Editing a minibinder against a Pseudomonas integrase/recombinase

The target is an integrase/recombinase from Pseudomonas, possibly a single domain of it.

Target sequence: MIADNVEGQIMSHETESLEESDFQGLSDDQLLHKWLAARSSCSNSYRVMRKEAERFVLWGQSTLGKCLREIVFEDACAYAVFLSDPQPNSMWVSKIKFPRGHPEWRPFARPLNASSRRLAITQLGGLYNWMVERGCCGANPFRLVQKPELIHSAVITRQIPLTGIQLLLETAGGSTNKLKSARDRFMVALFYLTGIRTFEAVNANMNSIQTFSGTERWLQVIGRRNKLRNIPVTAELYSEFVQYRTAFGLAPTIPDNDQTPLLLAANSRLKRAHSSTVLKAMKAIMERAATLARERELPDLSVQLKSASTHWLRHSCFSHLAAETGNLVLVNTLAGNSSVESIARYIPVEDQILLRGSALLKLPVARGS

Starting binder: SERKRRLLKQSIKTYKKIQKTRAKLNKAFNKAFRLKRSGGSKRAIARAEAKVKRLLKILRRLLERFQNIVKQIKRA

Folding the sequences together gives this model.
Amino acid sequence: MIADNVEGQIMSHETESLEESDFQGLSDDQLLHKWLAARSSCSNSYRVMRKEAERFVLWGQSTLGKCLREIVFEDACAYAVFLSDPQPNSMWVSKIKFPRGHPEWRPFARPLNASSRRLAITQLGGLYNWMVERGCCGANPFRLVQKPELIHSAVITRQIPLTGIQLLLETAGGSTNKLKSARDRFMVALFYLTGIRTFEAVNANMNSIQTFSGTERWLQVIGRRNKLRNIPVTAELYSEFVQYRTAFGLAPTIPDNDQTPLLLAANSRLKRAHSSTVLKAMKAIMERAATLARERELPDLSVQLKSASTHWLRHSCFSHLAAETGNLVLVNTLAGNSSVESIARYIPVEDQILLRGSALLKLPVARGS
Amino acid sequence: SERKRRLLKQSIKTYKKIQKTRAKLNKAFNKAFRLKRSGGSKRAIARAEAKVKRLLKILRRLLERFQNIVKQIKRA
């Protein structure tokens, strides 16, 4: 969304010293550190507050791709529902208590009961009141979250089931415009199979995909704060990529220095698609797929697809990968989560088995119909 | 229990090796991508790709070992 619009420091009068508490440029981790530091007098309360706030930051970053400043009321409502049944369970819950730094650590031992959910919401409300007072955000998104049992869960899960992914691919491939059809299929496959953000895809060039050692393919993207990460490209994604290149008149083999934009406008000029164009195209595919789902008497799927966005594909990627692998560290690495340094950016790679054996082999759903 | 404590220590040790290997792999990836994009010599590119492949194999073995240790912790 819109980038951080932090301004300069607030200057005080000559008789008062400048505060070192410029909070507008701080990361989520820095904000939590300062908030908790002001409340260090009770170690048990401190640890509970830290735990609740860290769970929320992790959820917002991994599920929504949002930092604390970007959270709105609907997101807070979604979190309240999430607390009652954190999904996917393997990503969020572990009955075995691992140390906080351990990669098998999970934020929850179990879903929160009603009183624990109210406490978590109250504590997050306190965090946001503190942030508003410091000028970090304009409103407290938790202020009006009062009745979590009234929140509609189908839209809040923000996940597309595999049958929905299949409809998206079918719908994308159905355009009579050959360029648009090939690009739209590639976009659906790209966002679902790699989980990258829209801006990462828009800013990438085709040489961001490279073939290593003959058959292993990797996509390198530049994430937030110019952090590089490497994502495996499955044979099925690469096949869609080659078909897309061919439709636009490009050779099936990618020159190493190919600076052609990864996502092209649906015309023959080889121009970079704007983010707004990509988002509009993806939403149009989802709306047409929702219509198709309704025509096939799948009303729940139709509602999900009509509500979906490109970000739901990213969440679906990580949810499906977590269900397949049970590895939260791997999922956070693919997501480019800033609170977990990019130390564990590896998906195991061995020739055919790795390219097939990861959660990326959910690709029979992603194959062209 | 004593077995769980020992397995947890082993998992932490394995994870530290994973972190070190990933740091080396990230550097190797960045070099390989840079050489490929800039048109480096075929020999330099092949050497860089071989390092990436070698480090990926090491990392996979460490991840498999780690997963096995975690499975044992969960069963204990």

Every structure and outcome below is a computed view of the interface, and none is a laboratory measurement.

Step 1. The starting binder, our first working design, receives Lys36Trp, Leu56Met and Arg60Asn. Lys36 lies against target Gln210 and Phe212 and hydrogen-bonds to the Thr211 backbone; Leu56 touches target Trp218; Arg60 has no steady partner. Introducing these edits sharply decreases predicted affinity, and they are dropped. The variant cannot be placed reliably on the target, so no contacts explain the loss, though bulky tryptophan may fit poorly at 36.

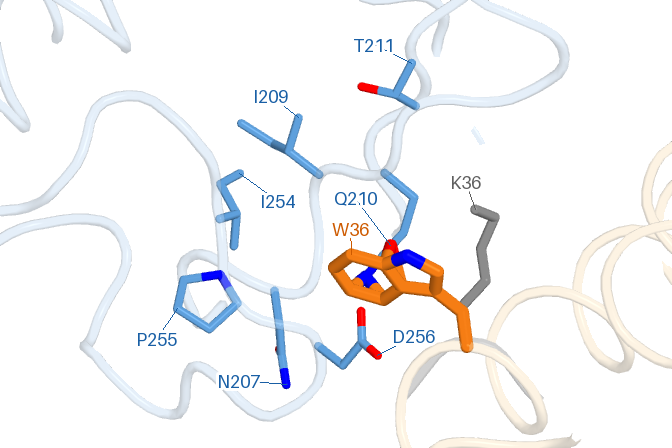
Lys36Trp, with the old side chain gray, the new one orange, and target residues including Gln210, Thr211 and Asp256 blue. In every panel, a dashed line is a polar contact in that particular model; the discussion ignores those that don't recur across predictions.

Step 2. The edits are Leu8Tyr, Lys53Met and Leu63Ala. Only Leu8 has steady contacts, with target Phe98 and Pro99. The predicted effect on binding is positive, and this becomes the working design. Tyr8 keeps those partners, Met53 meets target Ser213 and Glu216, and Ala63 touches target Gln352. Binder Arg60 gains a salt bridge to Glu216, perhaps helped by removal of a nearby positive charge, but no single edit can take the credit.

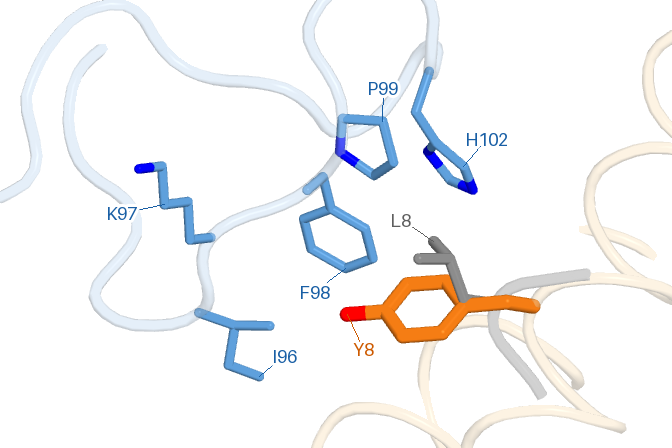
Leu8Tyr beside target Phe98, Pro99 and His102.

Step 3. Lys36His replaces a lysine touching target Gln210, Phe212, Asp256 and the Thr211 backbone. The modelled complex appears about as stable as with the working design, so lysine stays. Histidine hydrogen-bonds to target Gln210 and Asp256, and its backbone bonds to that of Asn257. These gains may offset the lost Phe212 and Thr211 contacts.

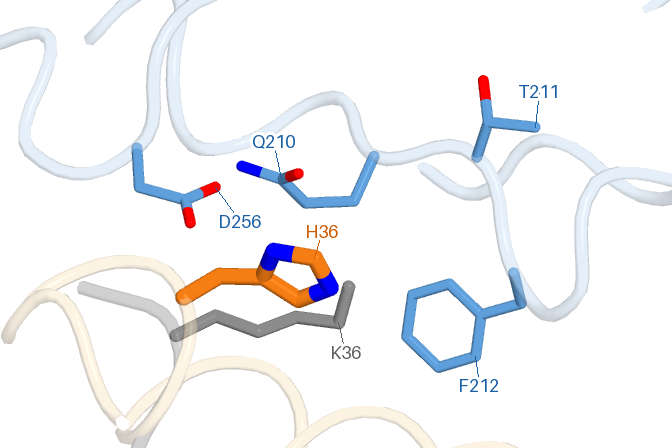
Lys36His with target Gln210, Thr211, Phe212 and Asp256.

Step 4. Consider Leu56Phe, Ile58Phe and Lys74Ser. Leu56 rests on target Trp218, Ile58 has no steady partner, and Lys74 touches target Ile96 and pairs with Glu104. The prediction is reduced binding, and the edits are dropped. Phe56 adds target Leu354, but neither Phe58 nor Ser74 engages. The binder shifts and its Arg60 leaves target Glu216, so lost salt bridges may outweigh the added packing.

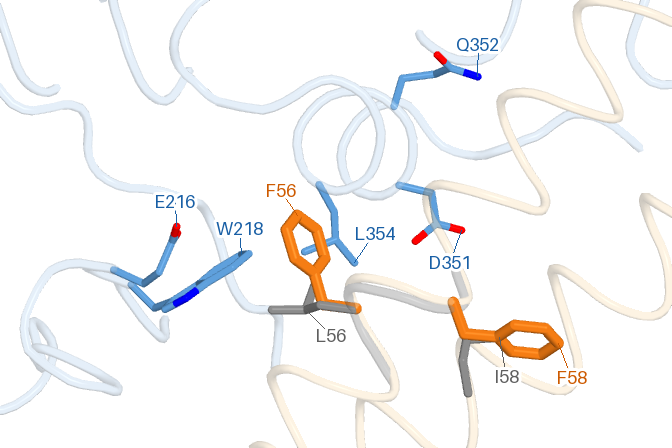
Leu56Phe and Ile58Phe with target Glu216, Trp218 and Leu354.

Step 5. Ala32Val and Met53Val alter an alanine against target Phe212 and a methionine against target Ser213 and Glu216. The predicted verdict is a greatly impaired binder, and neither is kept. Val32 still touches Phe212, but binder Lys36 loses that ring, and Val53 has no steady partner. Branched valine may be too bulky at 32, too short at 53, or both.

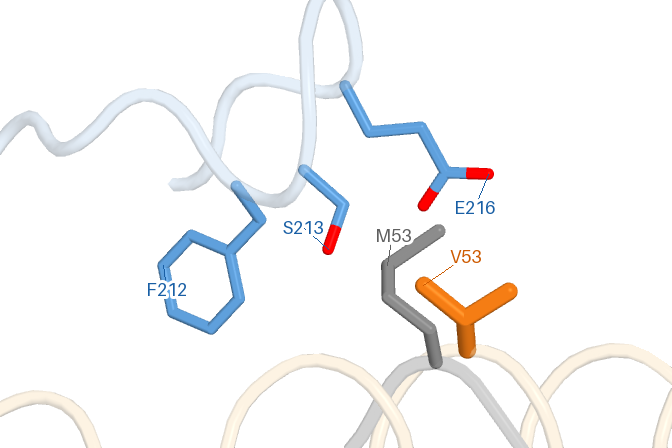
Met53Val near target Phe212, Ser213 and Glu216.

Step 6. Phe29Leu changes a ring seated against target Phe212, Trp218 and Asn230. Introducing it increases predicted affinity, and it joins the working design. Leucine keeps the same partners, while binder Asn30 and Glu49 gain hydrogen bonds to target Asn230 and the Ser213 backbone, respectively. Although some packing is lost elsewhere, the smaller hydrophobic side chain probably lets its neighbors settle better.

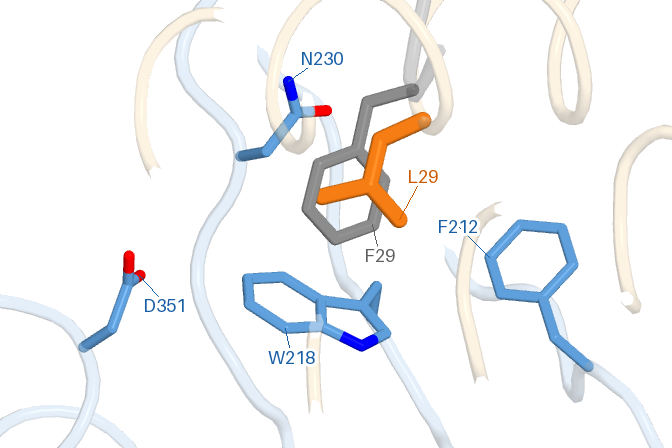
Phe29Leu with target Phe212, Trp218 and Asn230.

Step 7. Arg22Ala removes a side chain that touches target Leu354 and forms a salt bridge with Asp351. The predicted effect on binding is neutral, and arginine stays. Alanine makes no steady contact, and binder Tyr15 loses its packing against target Ile347. The bridge may earn little more than it costs to strip water from its charges.

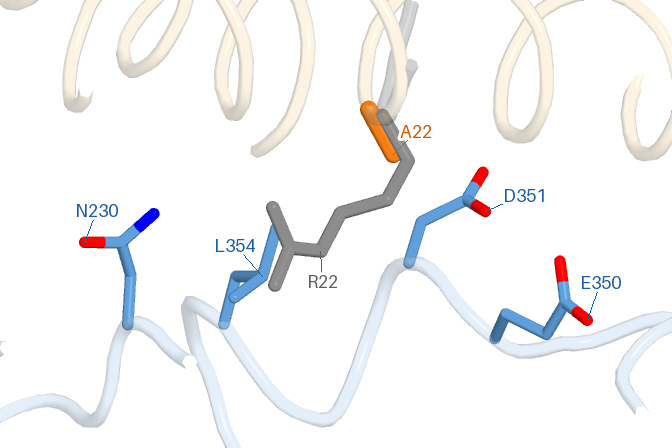
Arg22Ala near target Asp351 and Leu354.

Step 8. Glu49Tyr comes with Phe66Tyr. Glu49 touches target Phe212 and bonds to the Ser213 backbone; Phe66 lies on target Pro103. Carrying both edits, the modelled complex appears about as stable as before, and neither is kept. Tyr66 retains Pro103, and Tyr49 adds hydrogen bonds to target Glu216 and Trp218. However, the binder shifts, and its Leu29 and Phe33 lose target Phe212 and Ser208, respectively, which may cancel the gains.

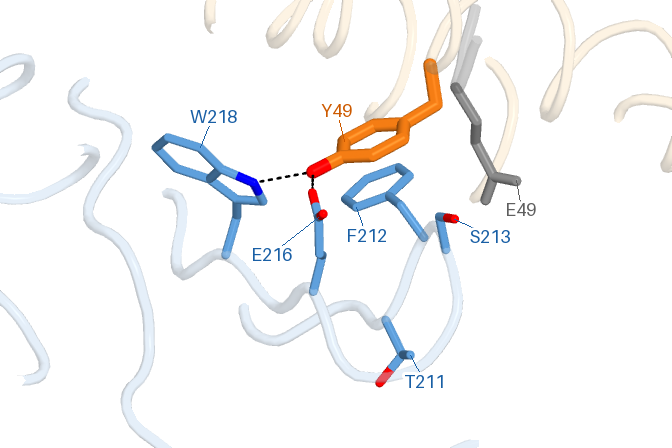
Glu49Tyr with target Phe212, Ser213, Glu216 and Trp218.

Step 9. Arg22Asn puts a short amide in place of the arginine contacting target Asp351 and Leu354. The prediction is essentially unchanged binding, and arginine stays. Asparagine only grazes Asp351. Together with step 7, this suggests that the salt bridge is dispensable.

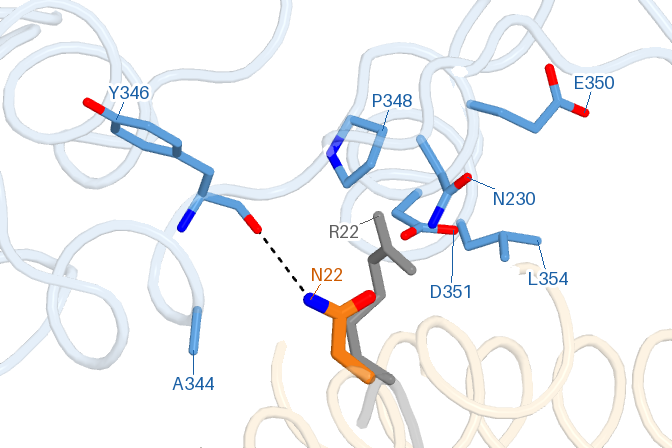
Arg22Asn near target Pro348, Asp351 and Leu354.

Step 10. The edits are Ser11Thr, Leu29Trp and Ile45Phe. Ser11 hydrogen-bonds to target His102, Leu29 sits against target Phe212, Trp218 and Asn230, and Ile45 brushes target Asp256. The predicted verdict is a much poorer binder, and the set is dropped. Trp29 keeps leucine's partners, but Thr11 and Phe45 have none, and the binder shifts. Crowding at 29 would agree with leucine outperforming phenylalanine, although the other edits may contribute.

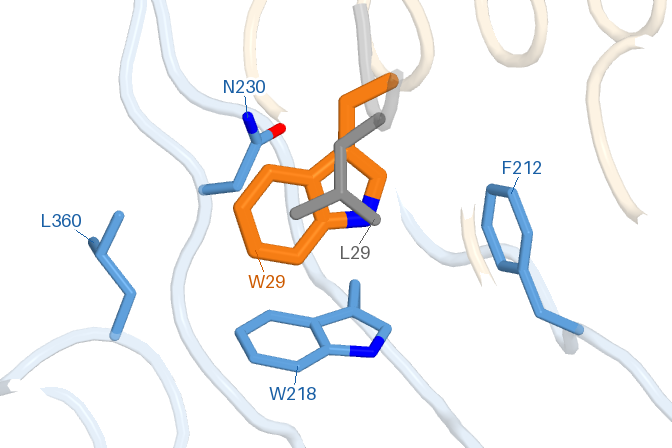
Leu29Trp with target Phe212, Trp218 and Asn230.

Step 11. Tyr15Trp is paired with Ala63Leu, which restores the original leucine. Tyr15 touches target Pro103 and Ile347, bonding to the latter's backbone; Ala63 now has no steady partner. Introducing the pair increases predicted affinity, and both enter the working design. Trp15 rests on Ile347, and Leu63 reaches target Asp351 and Leu355. The binder shifts, giving up contacts with target Phe98, His102 and Pro103. Hydrophobic packing on the target helix bearing Leu355 plausibly repays these losses, though the two edits cannot be separated.

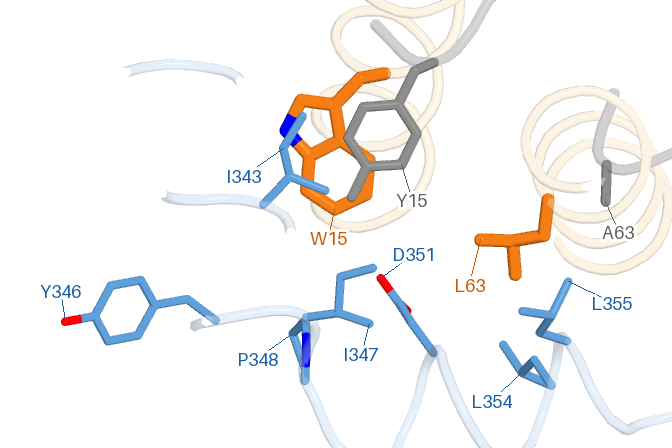
Tyr15Trp and Ala63Leu with target Ile347, Asp351 and Leu355.

Step 12. Lys4Tyr, Lys36His and Phe66Gln come together. Lys4 and Phe66 have no steady partners, while Lys36 contacts target Gln210, Thr211 and Phe212 and now forms a salt bridge with Asp256. The predicted effect on binding is strongly negative, and none is kept. The binder shifts, with Tyr4 and Gln66 only skimming the target. His36 loses Phe212 and Thr211 and trades the bridge for a hydrogen bond. Since histidine is tolerated in step 3, either lysine matters more now or the accompanying edits do harm.

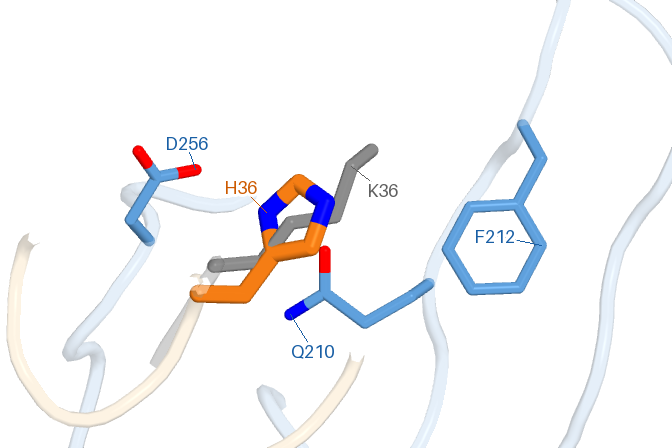
Lys36His with target Gln210, Phe212 and Asp256, the old binder laid onto the new pose.

Step 13. The edits are Phe33Leu, Leu56Ile and Lys74Arg. Phe33 spans target Ser208, Gln210, Phe212, Trp218 and Gln220; Leu56 touches target Glu216 and Leu354; Lys74 now lacks a steady partner. The modelled complex appears far less stable, and the working design stands. Leu33 loses Ser208 and Trp218, Ile56 swaps Leu354 for Trp218, and Arg74 pairs with target Glu104 but approaches the like-charged Arg106. Poorer coverage of the target's strands at 33 is one plausible cause.

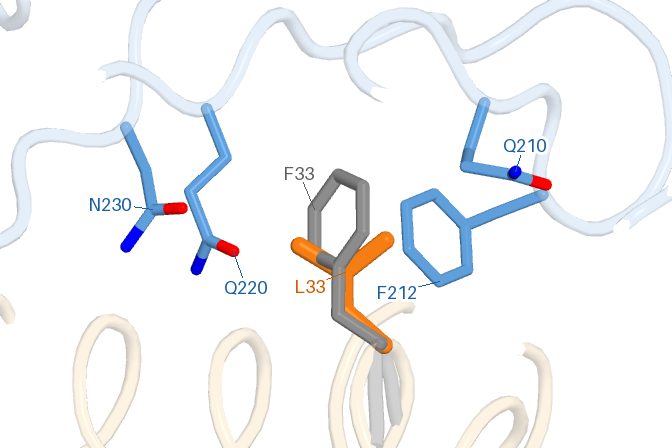
Phe33Leu with target Gln210, Phe212 and Gln220, the old binder laid onto the new pose.

Step 14. Consider Ile12Arg, Phe33Leu and Leu59Asn. Ile12 has no steady partner, Phe33 covers the target's strands, and Leu59 touches target Leu354. The prediction is greatly reduced binding, and the edits are dropped. The binder shifts, Arg12 finds no partner, Asn59 trades hydrophobic packing for a hydrogen bond to target Asp351, and Leu33 again loses target Ser208 and Trp218. The repetition points toward a need for the ring, without isolating it.

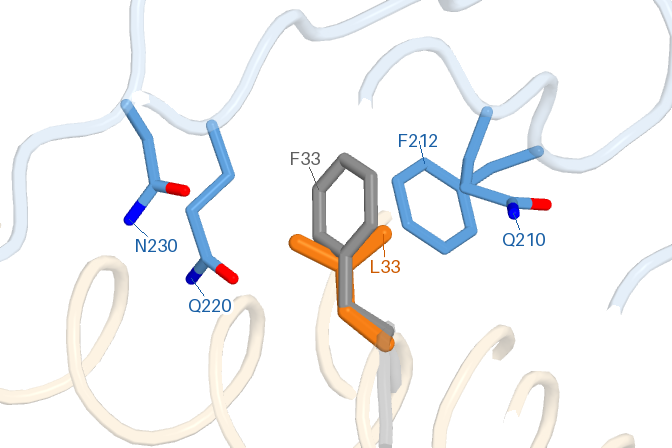
Phe33Leu near target Phe212, Gln220 and Asn230, the old binder overlaid on the new pose.

Step 15. Leu29Lys and Phe66Lys replace the leucine against target Phe212, Trp218 and Asn230 and a phenylalanine with no steady partner. The predicted verdict is a severely impaired binder, and both are dropped. No reliable placement emerges, so there are no contacts to read. Burying a charge at 29 is a likely cost, though Lys66 may contribute.

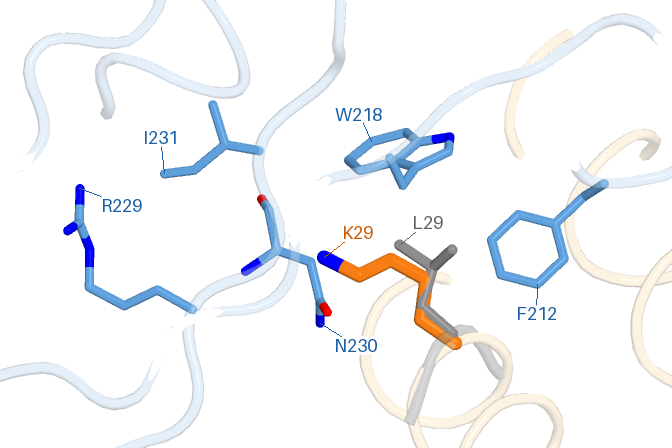
Leu29Lys with target Phe212, Trp218 and Asn230, the variant laid onto the earlier design's pose.

The best design overall comes from step 11 and is predicted to bind far better than the start. It carries Leu8Tyr, Tyr15Trp, Phe29Leu and Lys53Met.

Final binder: SERKRRLYKQSIKTWKKIQKTRAKLNKALNKAFRLKRSGGSKRAIARAEAKVMRLLKILRRLLERFQNIVKQIKRA

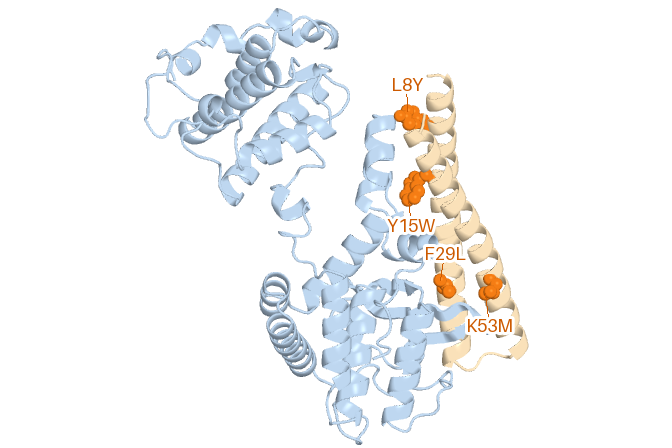
The final complex, with the target pale blue, the binder pale orange, and side chains that differ from the start as orange spheres.

The predictions favor a binder that covers the target's strands around Phe212 and Trp218 with closely fitted side chains. Leucine at binder position 29 has the most direct support. Combined edits also suggest keeping an aromatic ring at 33, a small residue at 32 and a long, flexible one at 53, with Lys36 and Arg60 facing target Asp256 and Glu216. At a second patch, the predictions favor hydrophobic binder residues, Trp15, Leu56, Leu59 and Leu63, against target Ile347, Leu354 and Leu355. Binder position 22 tolerates losing its charge, and extra contacts at 49 bring no evident gain. The changes to avoid, each seen only alongside other edits, are bulk or charge at 29, tryptophan at 36, a smaller side chain at 33, valines at 32 and 53, and a polar residue at 59.